Engineer: A tyrosine sits in a loop at the binding site of our target, an MmcQ/YjbR family DNA-binding protein from the Pseudomonas syringae group.

The target sequence is: MPKSPQKTLHKEDIARFCLDLPGAREDYKWGGIRVFSVAEKKMFAVMDLVGEDLAFKVHPELFLGYVDRPGIRPAPYLARAHWISVADLKTLSADEVRDLLTRSHQLVVGKLPKRQQIGLKL

The starting 65-residue minibinder is: QTRIEMYLEMAEAVGSVDDGSEEFLREFRKYKGKDPRKALEIALRYFKDDEEARRIINKALAELQ

Structure prediction before any mutation:
């Protein structure tokens, strides 16, 4: 029974989840792209980048493993920062998406000056 | 909001999340509001290995004519 992927998240579910992460805010940029950030402008997730559902940061050591998966590629513009882009959220379970977004948020928080990390660490 | 302004804003935002981007951002910001062609050329060098970014920046450069 639980061999099937869990139900996928819709984009509004993802937005709500991102905004519940510590210090997160949403901005609408570049003609309709939703950007989620901490510490003003430190992005950790973007929806609808180049028409793909979701892009976010992964640990550099795991980057190549993720981009080898069908439907996942280096995020346009952001590959240097080890962002991946997921073309269609239906290919990931809701639990996997929540875990990856939380990890992206914490990777971005970990790069902040230590004073700014207070209250943002999970 | 012009298409060129959107490309400049995108290049700046993307540069701001990359480690080691301080020199790019300093040079980019020097020209962003004054000489959009120069700012885009700086961005083209920074993003030279990103095919999608190069395509969009070159399109923006062509629109400046």
């Amino acid at each position: 029974m639980p061999k099937s992927p869990q139900k996928t998240l819709h984009k509004e579910d993802i937005a709500r989840f991102c905004l519940d992460l510590p210090g997160a805010r949403e901005d609408y940029k570049w003609g309709g792209i939703r950007v989620f950030s901490v510490a003003e402008k430190k992005m950790f997730a973007v929806m609808d980048l180049v028409g793909e559902d979701l892009a976010f940061k992964v640990h550099p050591e795991l980057f190549l493993g993720y981009v080898d998966r069908p439907g996942i590629r280096p995020a346009p513009y952001l590959a240097r920062a080890h962002w991946i882009s997921v073309a269609d959220l239906k290919t990931l379970s809701a639990d996997e998406v929540r875990d990856l977004l939380t990890r992206s948020h914490q990777l971005v928080v970990g790069k902040l000056p230590k004073r700014q990390q207070i209250g943002l660490k999970l | 909001q012009t298409r060129i302004e959107m490309y400049l804003e995108m290049a700046e935002a993307v540069g701001s999340v990359d480690d080691g981007s301080e020199e790019f951002l300093r040079e980019f910001r020097k020209y962003k509001g004054k000489d959009p062609r120069k700012a885009l050329e700086i961005a083209l060098r920074y993003f030279k290995d990103d095919e999608e970014a190069r395509r969009i920046i070159n399109k923006a450069l062509a629109e400046l004519q």

How should I read the comparisons?

Analyst: The structures and all effects on binding are a prediction model's presumably reasonable guesses, not measurements. Each step mutates the incumbent, the best binder so far, and is judged against it.

Engineer: What does E9D do in helix 1?

Analyst: It is predicted to boost binding greatly and becomes the incumbent. Glu9 rests against target Trp30, whereas the shorter Asp9 hydrogen-bonds to it. Binder Val17 also gains a backbone hydrogen bond to target Lys57 and contact with Trp83, and binder Asp18 meets target Ala81, suggesting that the helix seats better.

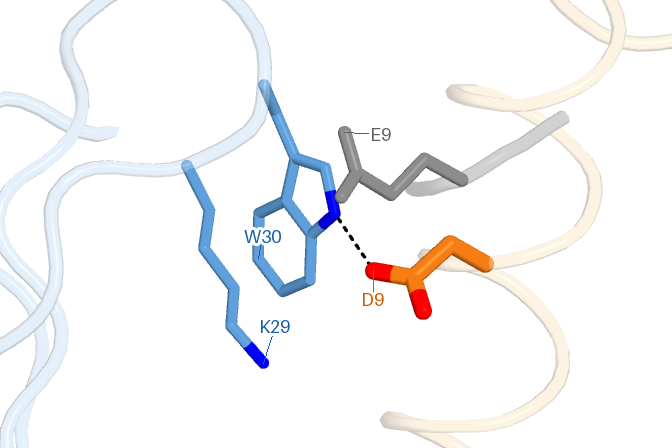
E9D, with the old side chain gray, the new one orange, and target Lys29 and Trp30 blue. Dashes in these pictures mark polar contacts in a single prediction; the text follows the consensus of the predictions, so the two can differ.

Engineer: And V14N, further along that helix?

Analyst: The calculation strongly disfavors it. Val14 lies against target Tyr77 and Leu78, and with asparagine no reliable binding arrangement emerges. A polar amide probably suits that hydrophobic patch poorly.

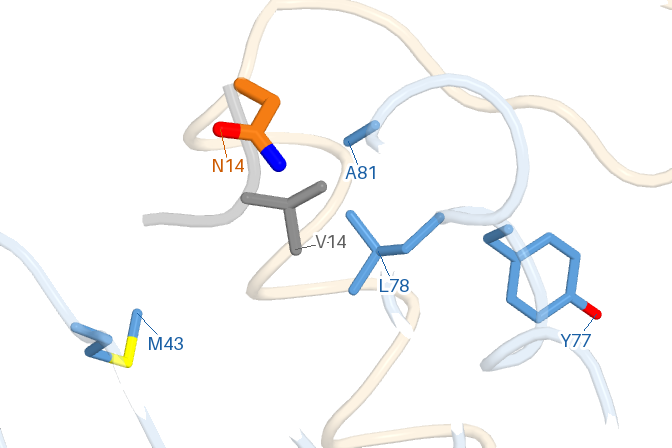
V14N beside target Tyr77 and Leu78.

Engineer: What about A13I next door?

Analyst: That variant is predicted to bind far more weakly. Ala13 fits against target Trp30 and Met43, but with isoleucine the binder cannot be placed with confidence. There may be no room for a branched side chain.

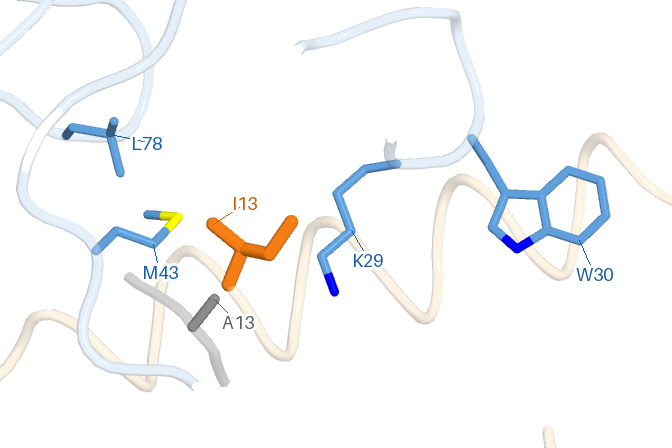
A13I beside target Trp30 and Met43.

Engineer: How does F47W fare in helix 3?

Analyst: The modelled interface deteriorates sharply. Phe47's packing against target Tyr77 gives way to a hydrogen bond with that residue's backbone. Meanwhile, binder Asp9 loses its bond to target Trp30, and binder Ser16 and Val17 lose contact with target Lys42. The larger ring may displace the binder.

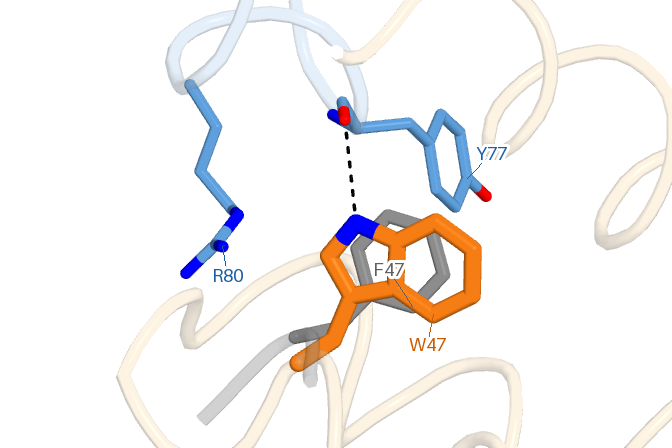
F47W near target Tyr77 and Arg80.

Engineer: And M6F, early in helix 1?

Analyst: It is predicted to diminish binding greatly. Either side chain touches target Trp30, but binder Val17 loses its contacts with target Lys57 and Trp83. Perhaps a rigid ring tilts the helix where flexible methionine adapts.

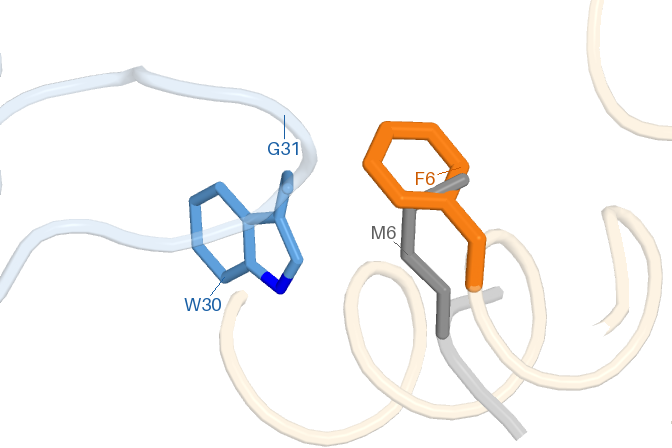
M6F near target Trp30 and Gly31.

Engineer: What happens with E52Y+I56M in helix 4?

Analyst: The pair is predicted to bind more tightly, and both mutations carry forward. Tyr52 replaces glutamate's salt bridge to target Arg73 with a hydrogen bond and packing, keeps Pro76 and Tyr77, and reaches Val50. Binder Met56 touches target Tyr77 as isoleucine does, while binder Phe47 eases away from it. Tyrosine's broad surface may help, but neither mutation is tested alone.

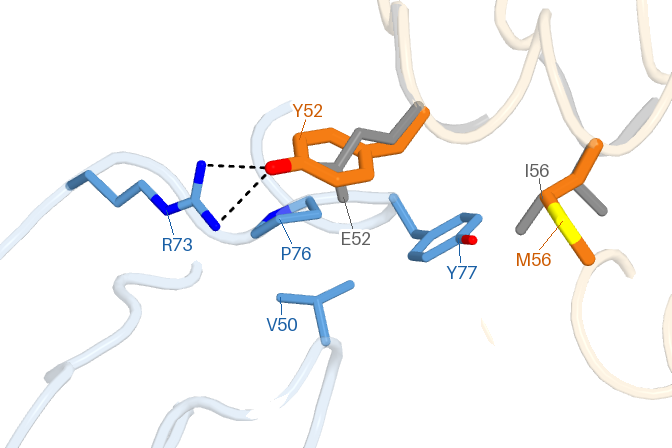
E52Y+I56M with target Val50, Arg73, Pro76 and Tyr77.

Engineer: What does F47W do on this incumbent?

Analyst: It is heavily disfavored by the calculation. Phe47 now only grazes target Tyr77, and tryptophan hydrogen-bonds to that residue's backbone. These contacts don't explain the drop.

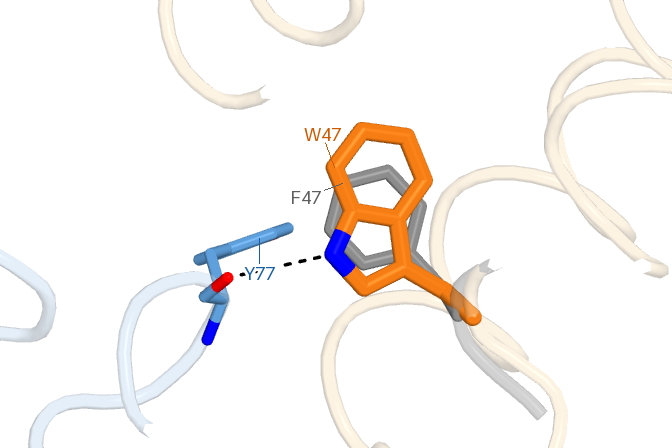
F47W beside target Tyr77.

Engineer: And M10F in helix 1?

Analyst: Predicted binding is essentially unchanged, so Met10 stays. Both side chains contact target Trp30 and Tyr77, apparently supplying comparable hydrophobic surface.

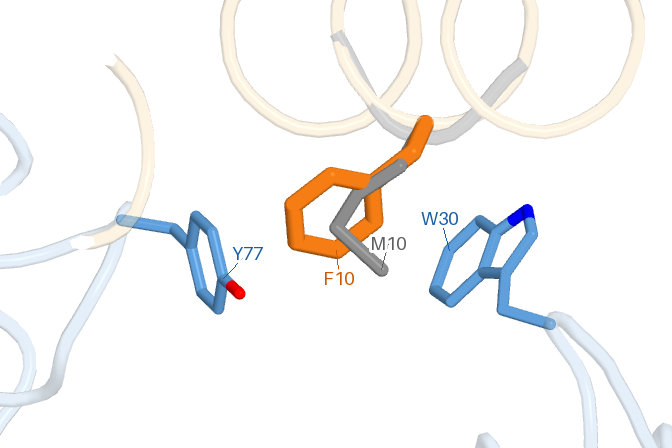
M10F with target Trp30 and Tyr77.

Engineer: How about V17A, at that helix's end?

Analyst: The modelled interface improves, giving a new incumbent. Alanine gives up valine's packing against target Lys42, Met43 and Trp83 but retains the backbone hydrogen bond to Lys57. Binder Ser16 loses its bond to target Lys42, while binder Asp19 gains a salt bridge to target Lys57. A smaller side chain may let the adjoining loop settle differently.

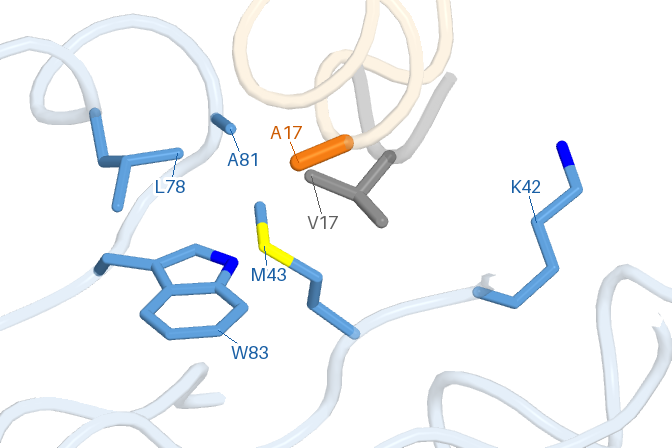
V17A among target Lys42, Met43 and Trp83.

Engineer: With Ala17 in place, what comes of F47W?

Analyst: It is predicted to bind much more weakly. A glancing contact with target Tyr77 again becomes a hydrogen bond to its backbone, and binder Asp18 loses touch with target Ala81. The bond evidently fails to offset some other cost, possibly bulk.

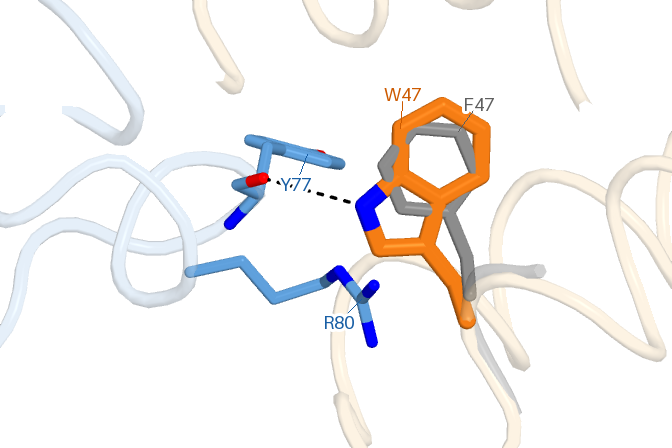
F47W with target Tyr77 and Arg80.

Engineer: And D19Q+A53M, in the loop after helix 1 and in helix 4?

Analyst: Together they are predicted to diminish binding. Neutral Gln19 forfeits aspartate's salt bridges to target Lys57 and Lys111, while binder Met53 touches target Tyr77 as alanine does. Contacts around target Arg80 rearrange, and binder Lys32 approaches the like charge of target Lys41. Lost charge pairing is a plausible cause, though this step cannot separate the mutations.

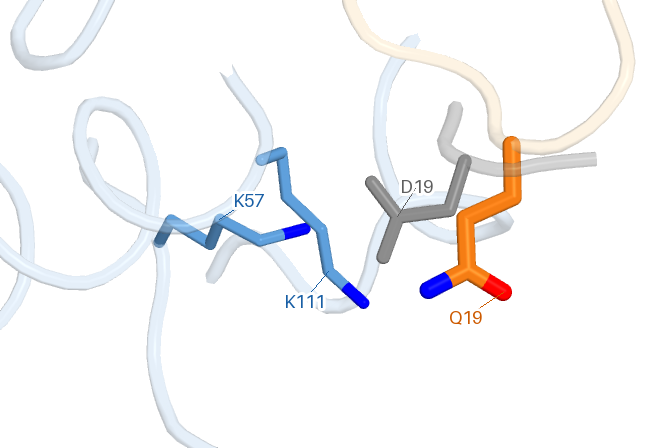
D19Q with target Lys57 and Lys111.

Engineer: What about F47Y in helix 3?

Analyst: The calculation disfavors it. Either ring only brushes target Tyr77, but binder Tyr46 loses its hydrogen bond to target Arg80, and binder Asp18 parts from target Ala81. Even an added hydroxyl may disturb its neighbors.

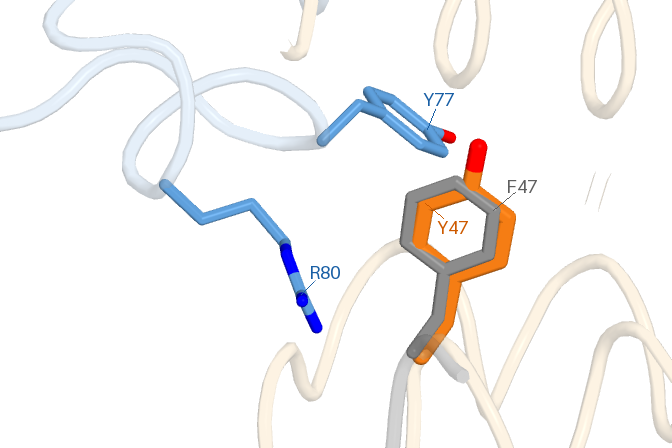
F47Y near target Tyr77 and Arg80.

Engineer: How does A17S compare?

Analyst: The modelled interface deteriorates badly. The backbone bond to target Lys57 survives, but the same Tyr46 and Asp18 contacts of the binder disappear. A polar hydroxyl may be unwelcome near target Met43, Leu78 and Trp83.

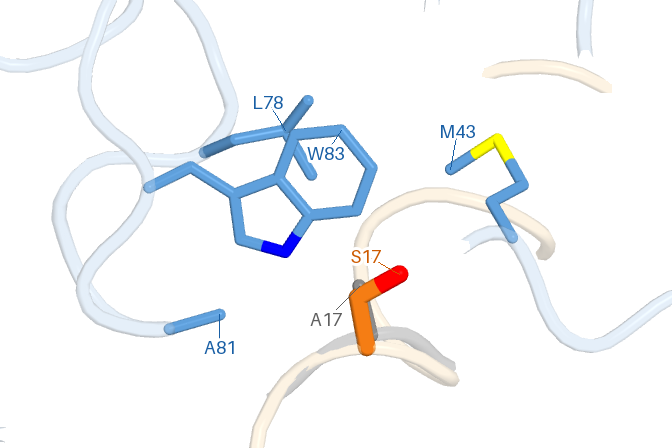
A17S among target Met43, Leu78, Ala81 and Trp83.

Engineer: And V14L+A17M, both in helix 1?

Analyst: This variant is predicted to bind far more weakly. Leu14 adds target Trp30 to valine's contacts, and binder Met17 reaches target Met43, Leu78 and Trp83 but drops the backbone bond to Lys57. Binder Asp9 and Asp19 lose salt bridges to target Lys29 and Lys57, respectively. The combined bulk may push the helix out of position.

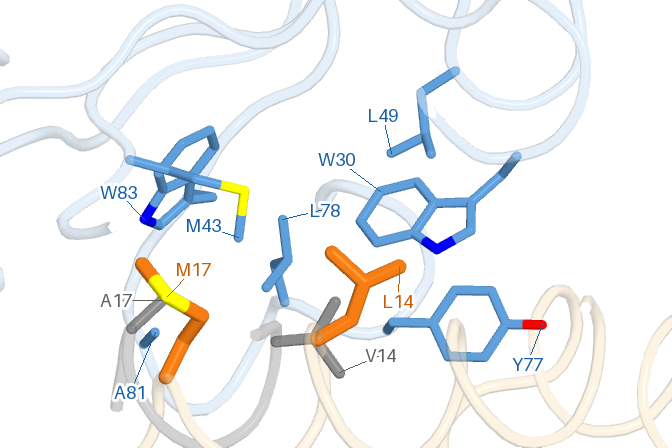
V14L+A17M with target Trp30, Met43, Tyr77, Leu78 and Trp83.

Engineer: What does A11L do in the same helix?

Analyst: It is favored by the calculation and joins the incumbent. Ala11 has no consistent target contact, whereas leucine reaches target Tyr77. Binder Tyr7 and Phe47 also close against that ring, with Tyr7 adding a hydrogen bond. Enclosing it more fully seems to outweigh losing binder Asp9's bonds to target Lys29 and Trp30, and binder Ala13's contact with target Met43.

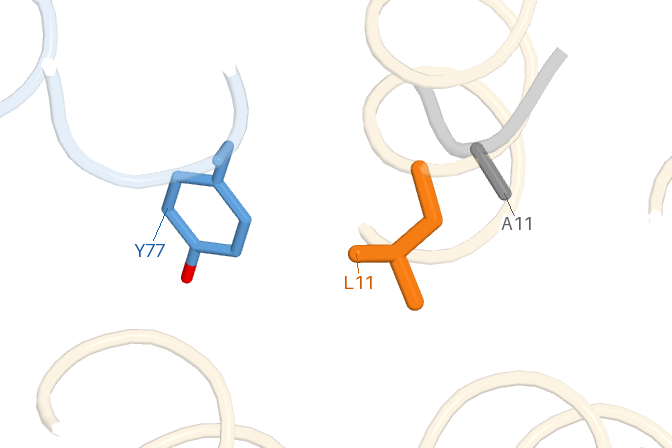
A11L beside target Tyr77.

Engineer: And D18K, in the loop after that helix?

Analyst: It is predicted to diminish binding severely. Asp18 forms a salt bridge with target Arg80, which lysine scarcely contacts and probably repels. Binder Tyr46 also loses its hold on that arginine, and a new salt bridge from binder Asp49 apparently cannot compensate.

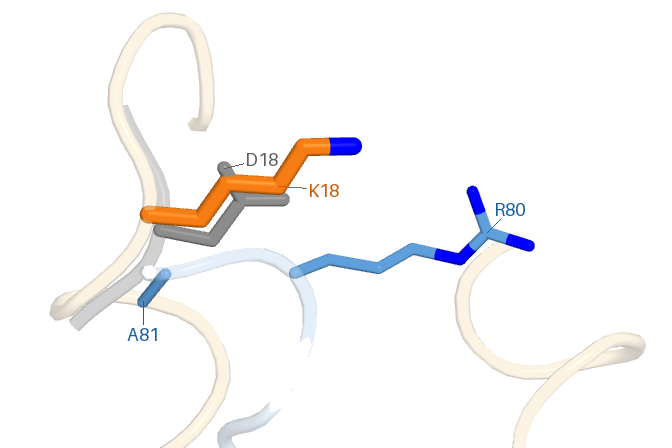
D18K near target Arg80 and Ala81.

Engineer: How does V14Y fare in helix 1?

Analyst: The calculation strongly disfavors it. Valine's fit against target Tyr77 and Leu78 gives way to an uncertain placement of the binder. As with asparagine, polarity may be a problem, here compounded by size.

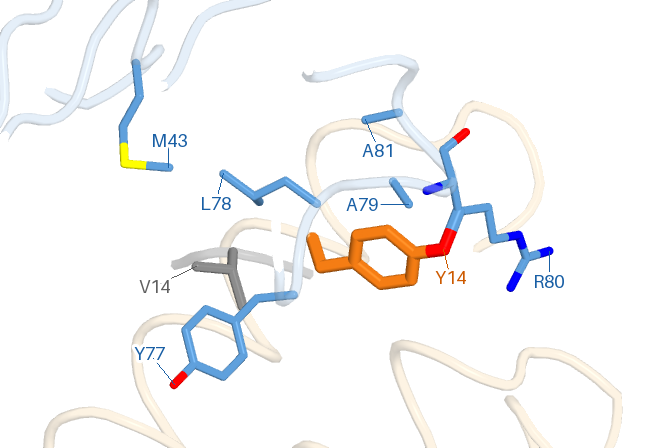
V14Y among target Met43, Tyr77, Leu78 and Ala81.

Engineer: Which design comes out on top?

Analyst: The one carrying E9D+A11L+V17A+E52Y+I56M. It is predicted to bind far more tightly than the start, with a confidently modelled interface.

Its sequence is: QTRIEMYLDMLEAVGSADDGSEEFLREFRKYKGKDPRKALEIALRYFKDDEYARRMINKALAELQ

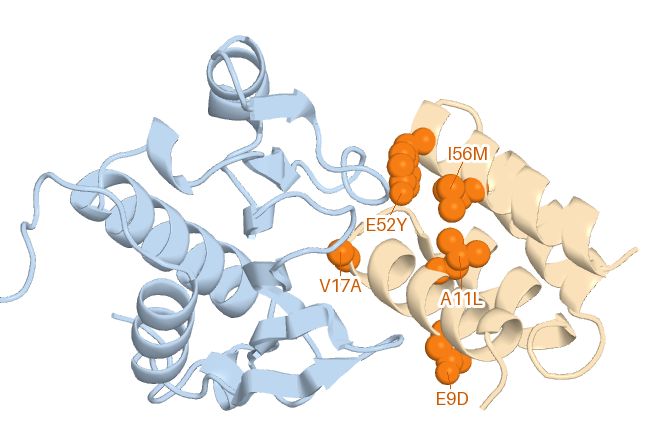
The final complex, with the target pale blue, the binder pale orange, and side chains that differ from the start as orange spheres.

Engineer: So what does this target want from a binder?

Analyst: The predictions favor a largely hydrophobic enclosure for target Tyr77, built from binder Tyr7, Met10, Leu11, Val14, Phe47, Tyr52 and Ala53, with Asp50 bonding to its backbone. Binder Met6, Met10 and Ala13 cover target Trp30, and phenylalanine is tolerated at position 10. Acidic residues are favored at binder positions 18 and 19, facing target Arg80 and Lys111, with binder Tyr46 also holding the arginine. Aspartate at 9 and alanine at 17 are favored too, though neither is a main contact in the final model.

The calculations argue against polar or much larger residues at 14, isoleucine at 13, phenylalanine at 6, serine at 17, positive charge at 18, and tryptophan or tyrosine at 47. They favor judging the whole interface, since an added local contact can come with weaker predicted binding.